# Designing a minibinder against a bat immunoglobulin-like receptor

The surface covered by this binder combined a patch of β-strands, bearing histidine, tyrosine and arginine side chains, with neighbouring loops rich in hydrophobic residues. It belonged to leukocyte immunoglobulin-like receptor subfamily A member 6 from Myotis, and the sequence used may represent a single domain.

Target sequence: MYRKPSLSAQPGPSVARGATVTLQCGSEIWFDTFHLHRMGSLDPPQHLRLQNTSAPSQANFTLSPVTSGHQGTYRCYGSRSTSCYLLSHPSDPLELMVSG

Starting sequence of the 67-residue minibinder: GLHLYQIIRIKSKKLALRIIEILKKEGKEIKDPENDYPAFRLPDGTVILAIPDNENTYIFPIFKPEQ

Modelled complex:
Amino acid sequence: MYRKPSLSAQPGPSVARGATVTLQCGSEIWFDTFHLHRMGSLDPPQHLRLQNTSAPSQANFTLSPVTSGHQGTYRCYGSRSTSCYLLSHPSDPLELMVSG
Amino acid sequence: GLHLYQIIRIKSKKLALRIIEILKKEGKEIKDPENDYPAFRLPDGTVILAIPDNENTYIFPIFKPEQ
């Protein structure tokens, strides 16, 4: 199993409604697919497939415009399309706070 | 192939262990030395992982066959 990716928010984890935030999921390990999930959501996880397969790898999930519905706890996961159920350990949780 | 369909969080270790018991009965455990987590393949091709999270929380990623 693969080590957990990192998850961070740009410009930060506390943003105003209507702004743009990018959730960056990255790893020192080669992944071609990253998954982002807001814990407790009934929506399917989002995913991004990368064109380049090199290490380190990173996917950027952009939320724009930010709404109150984006607030919550996020985790991300890496995988390789050749063995898609071999999922990485979950990232540490990231709390996204939405003001306004 | 398979796609990640849903991730379910169960905030009860007791319930999570019962779910794992059911998965063992209704499916086939995938014996892959690269797996750190128990993984189960159901007859319809669904694959479910059981990931311990915090003290009393499990995460169950669910992968379904592509249509």

All structures and binding effects here came from a prediction model, so they are presumably sensible estimates, but none was measured.

At the start, the binder's first strand lay against target H35, H37, M39 and P45. Its third and fourth strands and a loop met the target segment from C84 to P90, and that loop also reached the target's N-terminus. Each round made one mutation in the template, meaning the best design up to that point.

## Round 1: I59A

Predicted binding was weaker with I59A. In the binder's fourth strand, I59 had rested against target M39, and with alanine the model could not place the binder reliably. A lone methyl group probably left too much space unfilled, though there were no dependable contacts to confirm this. Isoleucine stayed.

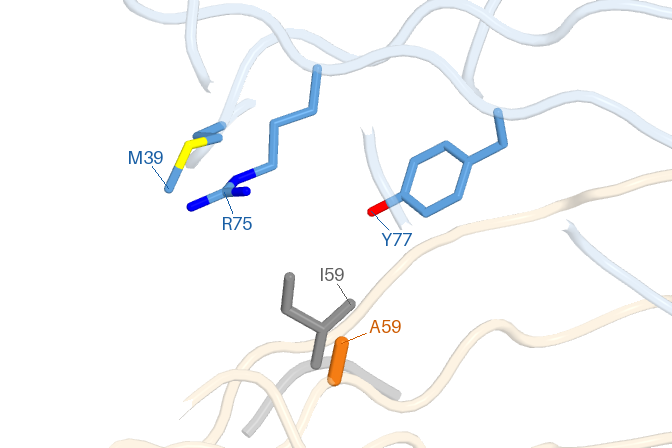
I59A beside target M39, R75 and Y77, with the old side chain in gray, the new one in orange and target residues in blue. Here and below, any dashes link polar atoms that lie close in one sampled model; only those that persist from model to model count as bonds in the text.

## Round 2: D36F

D36F left computed binding about the same. The aspartate, in a binder loop, lay against target M1, and phenylalanine did likewise. Trading a charge for an aromatic ring brought no new partner in this template, and the mutation was not kept.

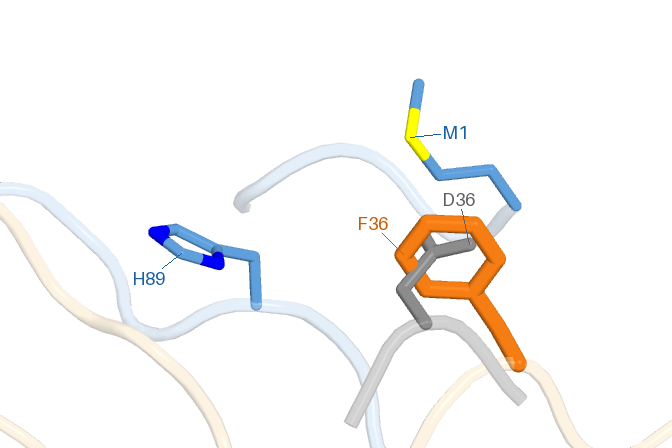
D36F with target M1 and H89.

## Round 3: E34D

With E34D, predicted binding was essentially unchanged. Both acidic side chains only grazed target M1 and L86 from the binder loop, so shortening this residue presumably had little to disturb. Neighbouring binder N35 gained contact with target L86, without evident benefit, and the template stood.

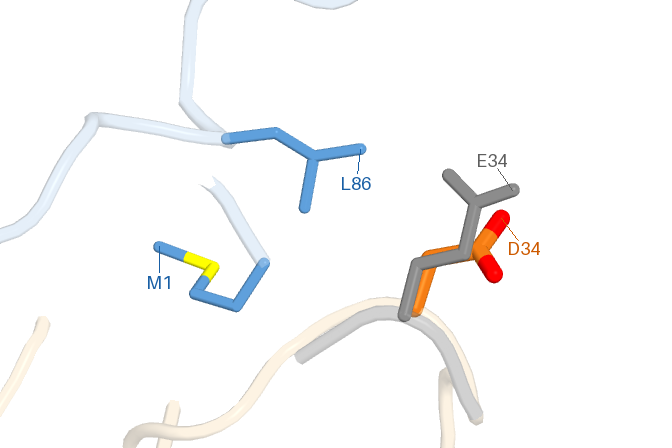
E34D near target M1 and L86.

## Round 4: D53E

The D53E variant was predicted to bind more weakly. In the binder's third strand, D53 formed a salt bridge with target R75. Glutamate preserved that bridge, and binder N35 picked up contact with target L86, so the contacts did not explain the loss. The longer, more flexible side chain may have been costlier to hold in place. Aspartate was retained.

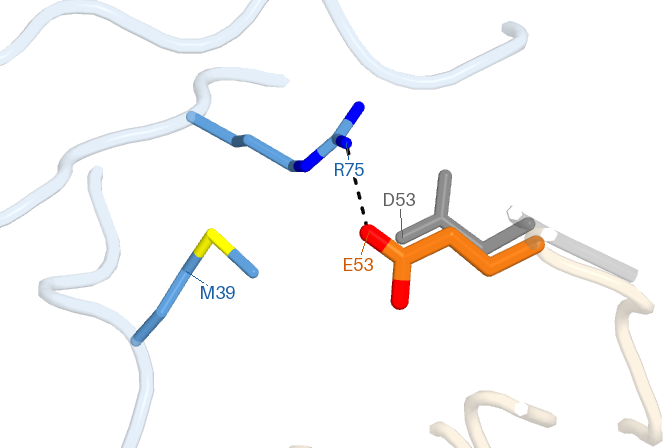
D53E with target R75 and M39.

## Round 5: N35I

Computed binding went up sharply with N35I. The loop asparagine had only brushed target Y85 and L86, whereas isoleucine settled against L86. Replacing a polar amide with a branched hydrocarbon probably allowed this target leucine to be buried more favourably. Elsewhere, binder I51 gained contact with target H89, while binder L2 and F63 lost theirs with target C84. This design became the template.

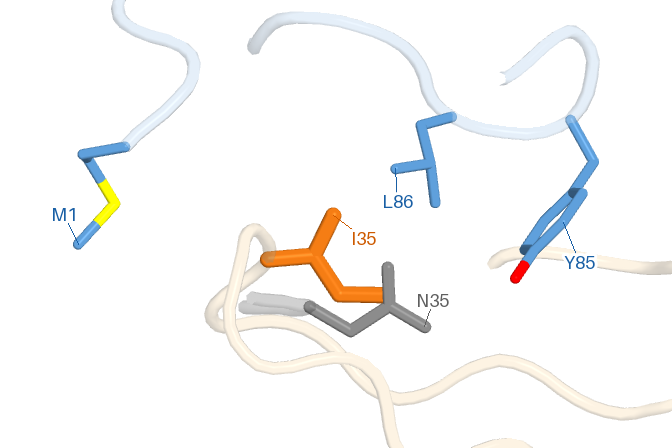
N35I alongside target M1, Y85 and L86.

## Round 6: L4T

L4T was far inferior by the score. In the template, this first-strand leucine touched target H35, P45 and L87. Threonine kept the P45 contact and formed a hydrogen bond to H35, but no longer reached L87. One polar interaction apparently could not replace the broader nonpolar surface of leucine, which remained in the template.

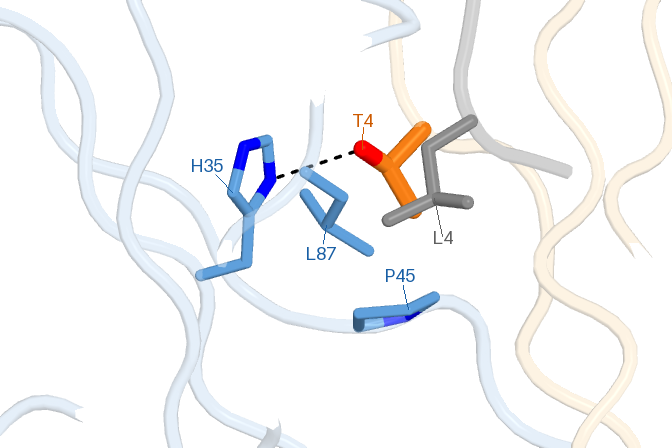
L4T among target H35, P45 and L87.

## Round 7: I7T

Predicted binding was much weaker after I7T. Also in the first strand, I7 had nestled among the rings of target H37, P45 and Y77, and the variant had no trustworthy bound arrangement. Threonine is β-branched like isoleucine but smaller and polar, which suggests that this site needed hydrophobic bulk. The mutation was discarded.

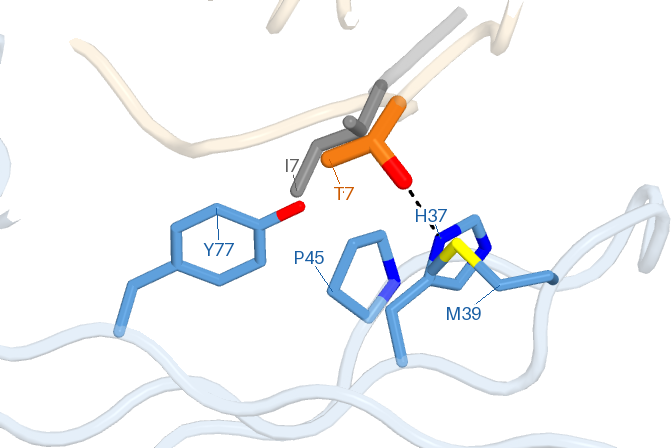
I7T with target H37, M39, P45 and Y77.

## Round 8: R9L

R9L made no real difference to computed binding. Arginine and leucine at this first-strand position both lay against target M39, so the hydrocarbon part of either seemed adequate for that contact. Binder E34 gained a main-chain hydrogen bond with target M1 and contact with target L86, to no net advantage. The template kept R9.

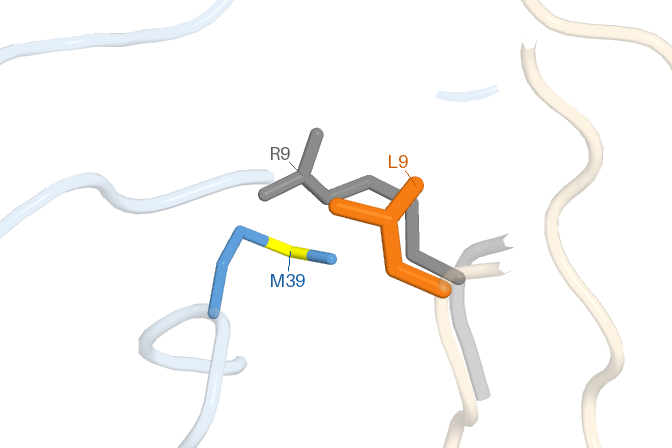
R9L next to target M39.

## Round 9: E34I

The E34I variant was predicted to bind more tightly. In the current template, E34 leaned on target Y2, hydrogen-bonded to it and formed a salt bridge with target R80. Isoleucine gave up both polar interactions and sat against Y2 and target L86, while binder F63 regained target C84.

Exposed salt bridges often contribute little because water competes for both charges, so covering two hydrophobic side chains was plausibly the better exchange. E34I joined N35I in the template.

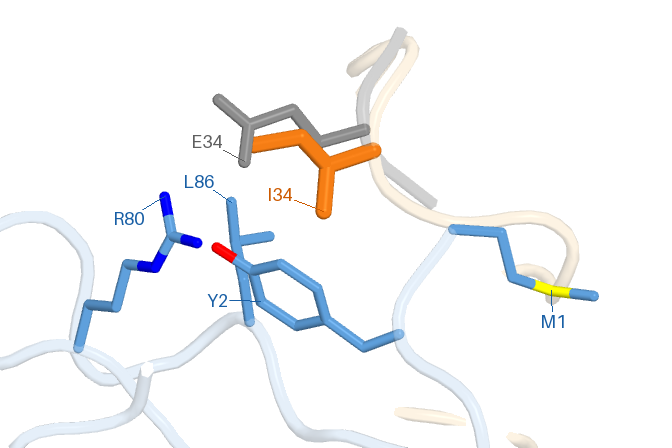
E34I with target M1, Y2, R80 and L86.

## Round 10: D32M

With D32M, computed binding went down steeply. The loop aspartate had rested on target L86, but methionine only skimmed target Y85. Binder L2 gained contact with target C84, and binder I34 formed a main-chain hydrogen bond with target M1, yet these did not compensate. Aspartate often stabilizes turns, so it may have helped shape the loop in a way that extra hydrophobicity could not. D32 was kept.

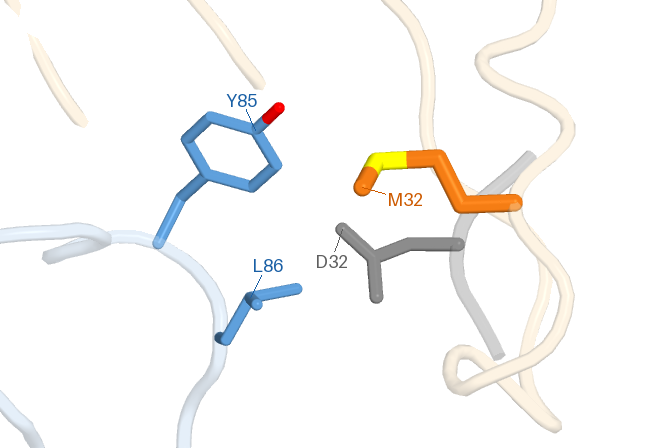
D32M near target Y85 and L86.

## Round 11: F63E

F63E made predicted binding much weaker. From the fourth strand, the phenylalanine ring had covered target C84, Y85 and L87. With glutamate, the model found no convincing placement for the binder. The likely cause was the loss of a broad nonpolar surface together with the arrival of a charge on a hydrophobic patch. The template was unchanged.

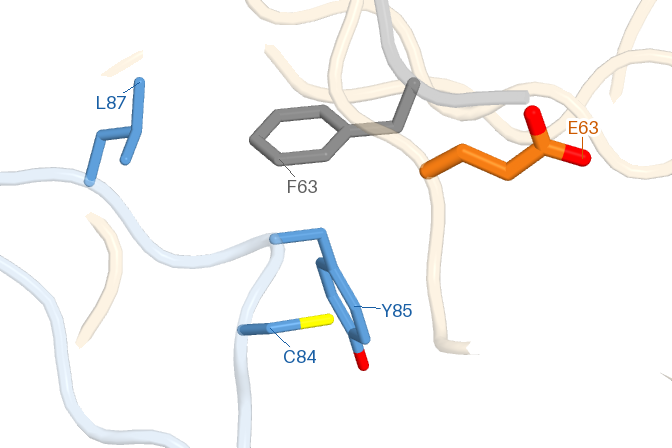
F63E laid onto the earlier design's pose, with target C84, Y85 and L87.

## Round 12: D36H

The D36H design was markedly inferior by the score. By now, D36 both touched target M1 and hydrogen-bonded to target H89, and histidine kept only the M1 contact. Binder D32 also lost target L86 and binder I34 lost target Y2, although a few contacts formed elsewhere.

When D36F was tolerated in round 2, the aspartate had no bond to H89. It therefore seems to have become important as the surrounding loop changed, and it was retained.

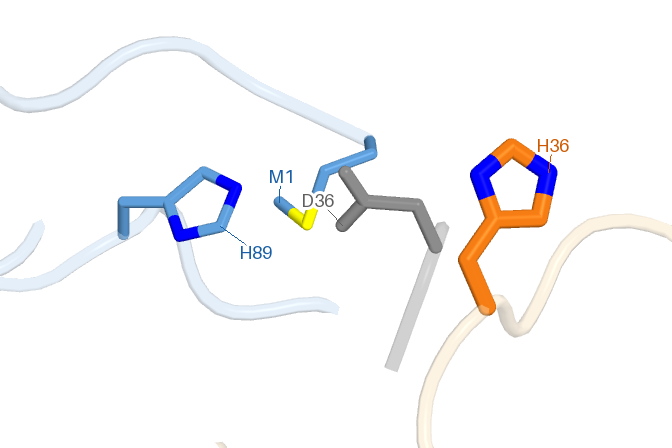
D36H with target M1 and H89.

## Round 13: Y37F

Computed binding fell a long way with Y37F. This binder loop tyrosine had hydrogen-bonded to the backbone of target L87. Phenylalanine, which lacks the hydroxyl, lay against target M1 instead. The binder's D32 and I34 lost their contacts with target L86 and Y2, and its D36 lost the bond to target H89, despite some new contacts around target C84 and Y85. The hydroxyl probably helped position the whole loop, and tyrosine stayed.

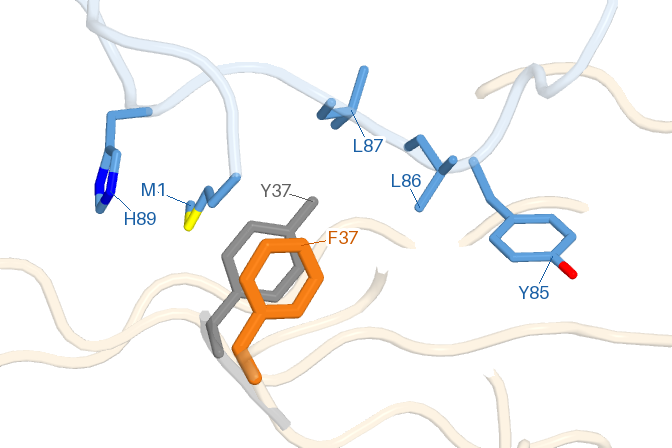
Y37F with target M1, Y85, L86, L87 and H89.

## Round 14: I59P

I59P was predicted to bind far more weakly. In this template I59 rested on target P90, and the proline variant could not be docked with confidence. Proline lacks a backbone NH and fits poorly within most strands, so it may have distorted the binder's sheet. Taken with I59A, the result suggested a need for a sizeable, strand-friendly side chain, and I59 was preserved.

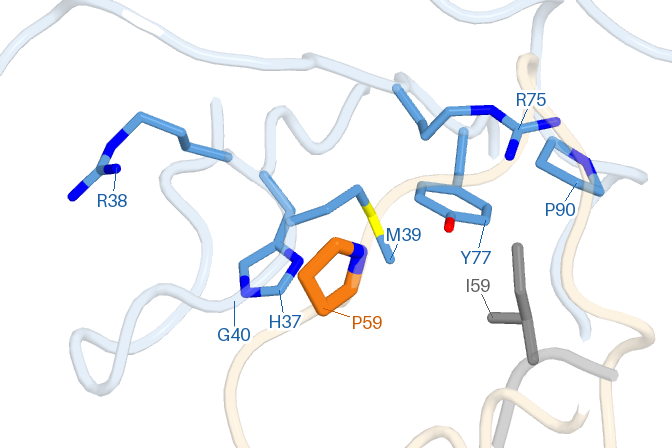
I59P laid onto the earlier design's pose, with target residues including H37, M39, R75, Y77 and P90.

## Round 15: D36R

Predicted binding was much weaker with D36R. Arginine still touched target M1 but made no hydrogen bond to target H89. Binder D32, I34 and L49 lost target L86, Y2 and L87 respectively, while other contacts appeared with target M1, C84 and Y85. A long cation was presumably a poor substitute for a short hydrogen-bond acceptor, and it was not adopted.

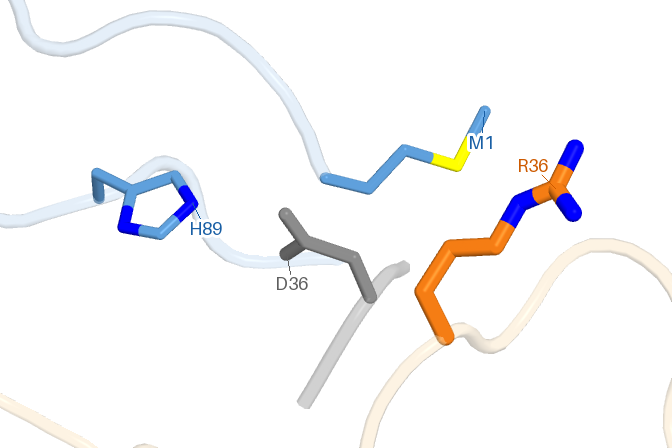
D36R beside target M1 and H89.

## Round 16: Y37W

For Y37W, computed binding went down substantially. Tryptophan lay against target M1 and H89 but lacked tyrosine's bond to the backbone of target L87. Binder D32, I34 and L49 again lost their contacts, while binder L2 and I59 gained target C84 and R75. Together with Y37F, this implied that the placement of the hydroxyl mattered more than aromatic area. Y37 remained.

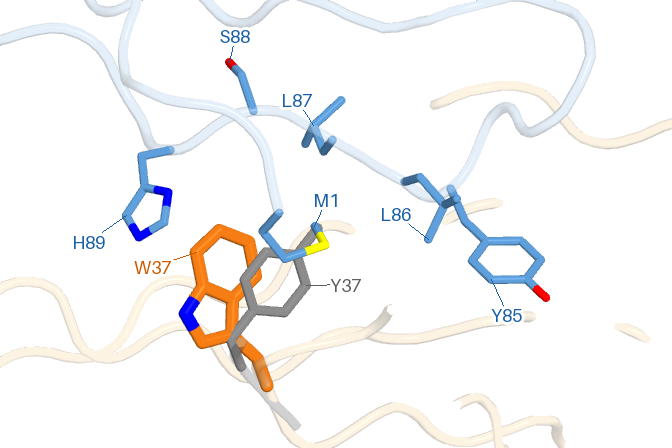
Y37W with target M1 and the segment from Y85 to H89.

## Round 17: L49I

L49I proved greatly inferior by the score. The third-strand leucine had contacted target L87, whereas isoleucine met target Y85. Binder Y37 lost its bond to the L87 backbone, and binder D32 and I34 lost target L86 and Y2. New interactions, including a bond from binder D36 to the backbone of target M1, did not make up for this. Since the two side chains are isomers, the position of the branch was probably responsible. Leucine was kept.

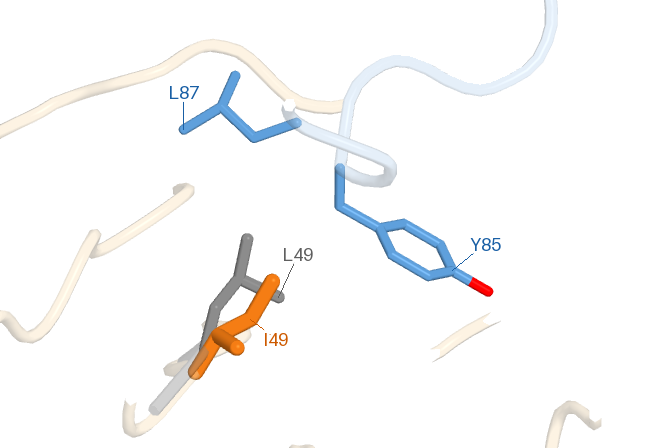
L49I with target Y85 and L87.

## Round 18: R9E

Predicted binding was stronger with R9E. Like arginine, glutamate rested on target M39, but it also hydrogen-bonded to target H37 and the backbone of target G40. The backbone of binder I7 gained a bond to target H37, while binder Q6 lost its bonds to that histidine and to the backbone of target S41.

Because R9L had been neutral, simply removing the positive charge was unlikely to explain the gain. The carboxylate's ability to accept hydrogen bonds was the more plausible reason, and R9E entered the template.

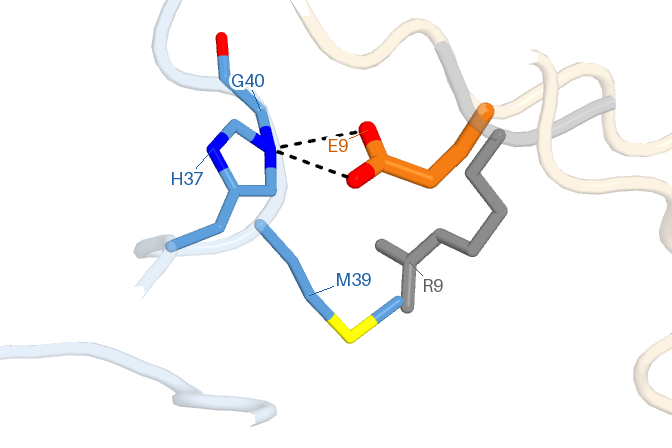
R9E with target H37, M39 and G40.

## Round 19: D36T

The D36T variant was predicted to bind much more weakly. Aspartate had touched target M1 and bonded to target H89, but threonine yielded no reliable complex to inspect. As with histidine and arginine, losing the carboxylate probably unsettled the remodelled loop. The mutation was not carried forward.

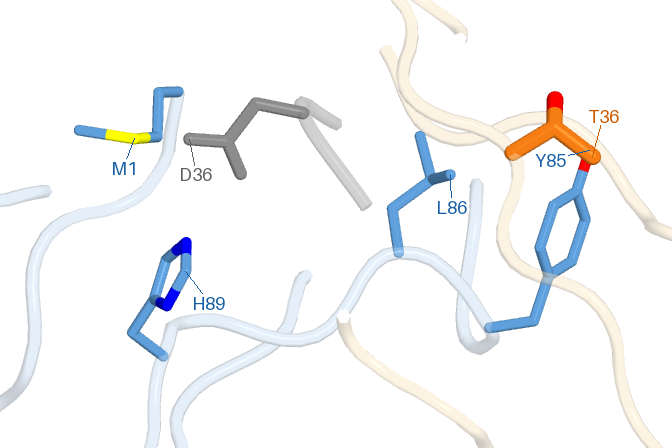
D36T laid onto the earlier design's pose, with target M1, Y85, L86 and H89.

## The final design

The best design overall carried R9E/E34I/N35I. It had a confidently modelled interface and was predicted to bind far more tightly than the starting design.

Final sequence: GLHLYQIIEIKSKKLALRIIEILKKEGKEIKDPIIDYPAFRLPDGTVILAIPDNENTYIFPIFKPEQ

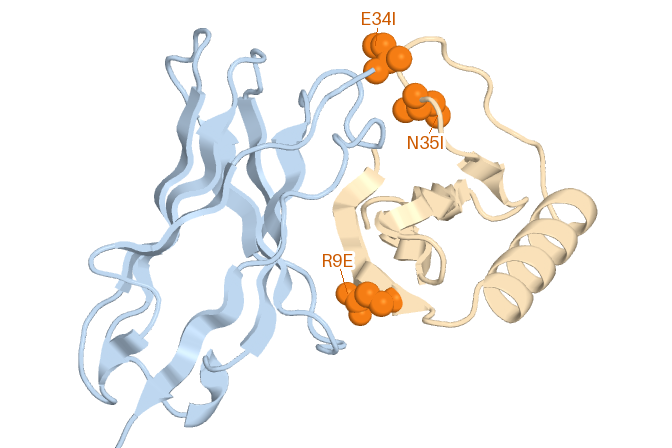
The whole final complex, with the target in pale blue, the binder in pale orange and side chains that differ from the start as orange spheres.

## What this target wanted from a binder

The predictions favoured well-fitted hydrophobic side chains on the binder's strands: L4 and I7 around target H35, H37, P45 and Y77, L49 and F63 on target L87, and I59 on target P90. In the loop, they favoured isoleucines at 34 and 35, which between them covered target Y2 and L86.

Polar groups were favoured where they had specific partners: binder E9 with target H37 and the G40 backbone, binder D36 with target H89, the binder's Y37 hydroxyl with the target L87 backbone, and binder D53 with target R75.

The predictions argued against shrinking the strand hydrophobes or making them polar, against proline at 59, and against replacing D32 or D36 in the remodelled loop. Even conservative mutations such as Y37F, L49I and D53E lowered computed binding, suggesting that these positions needed the exact shape and reach of their side chains as well as suitable chemistry.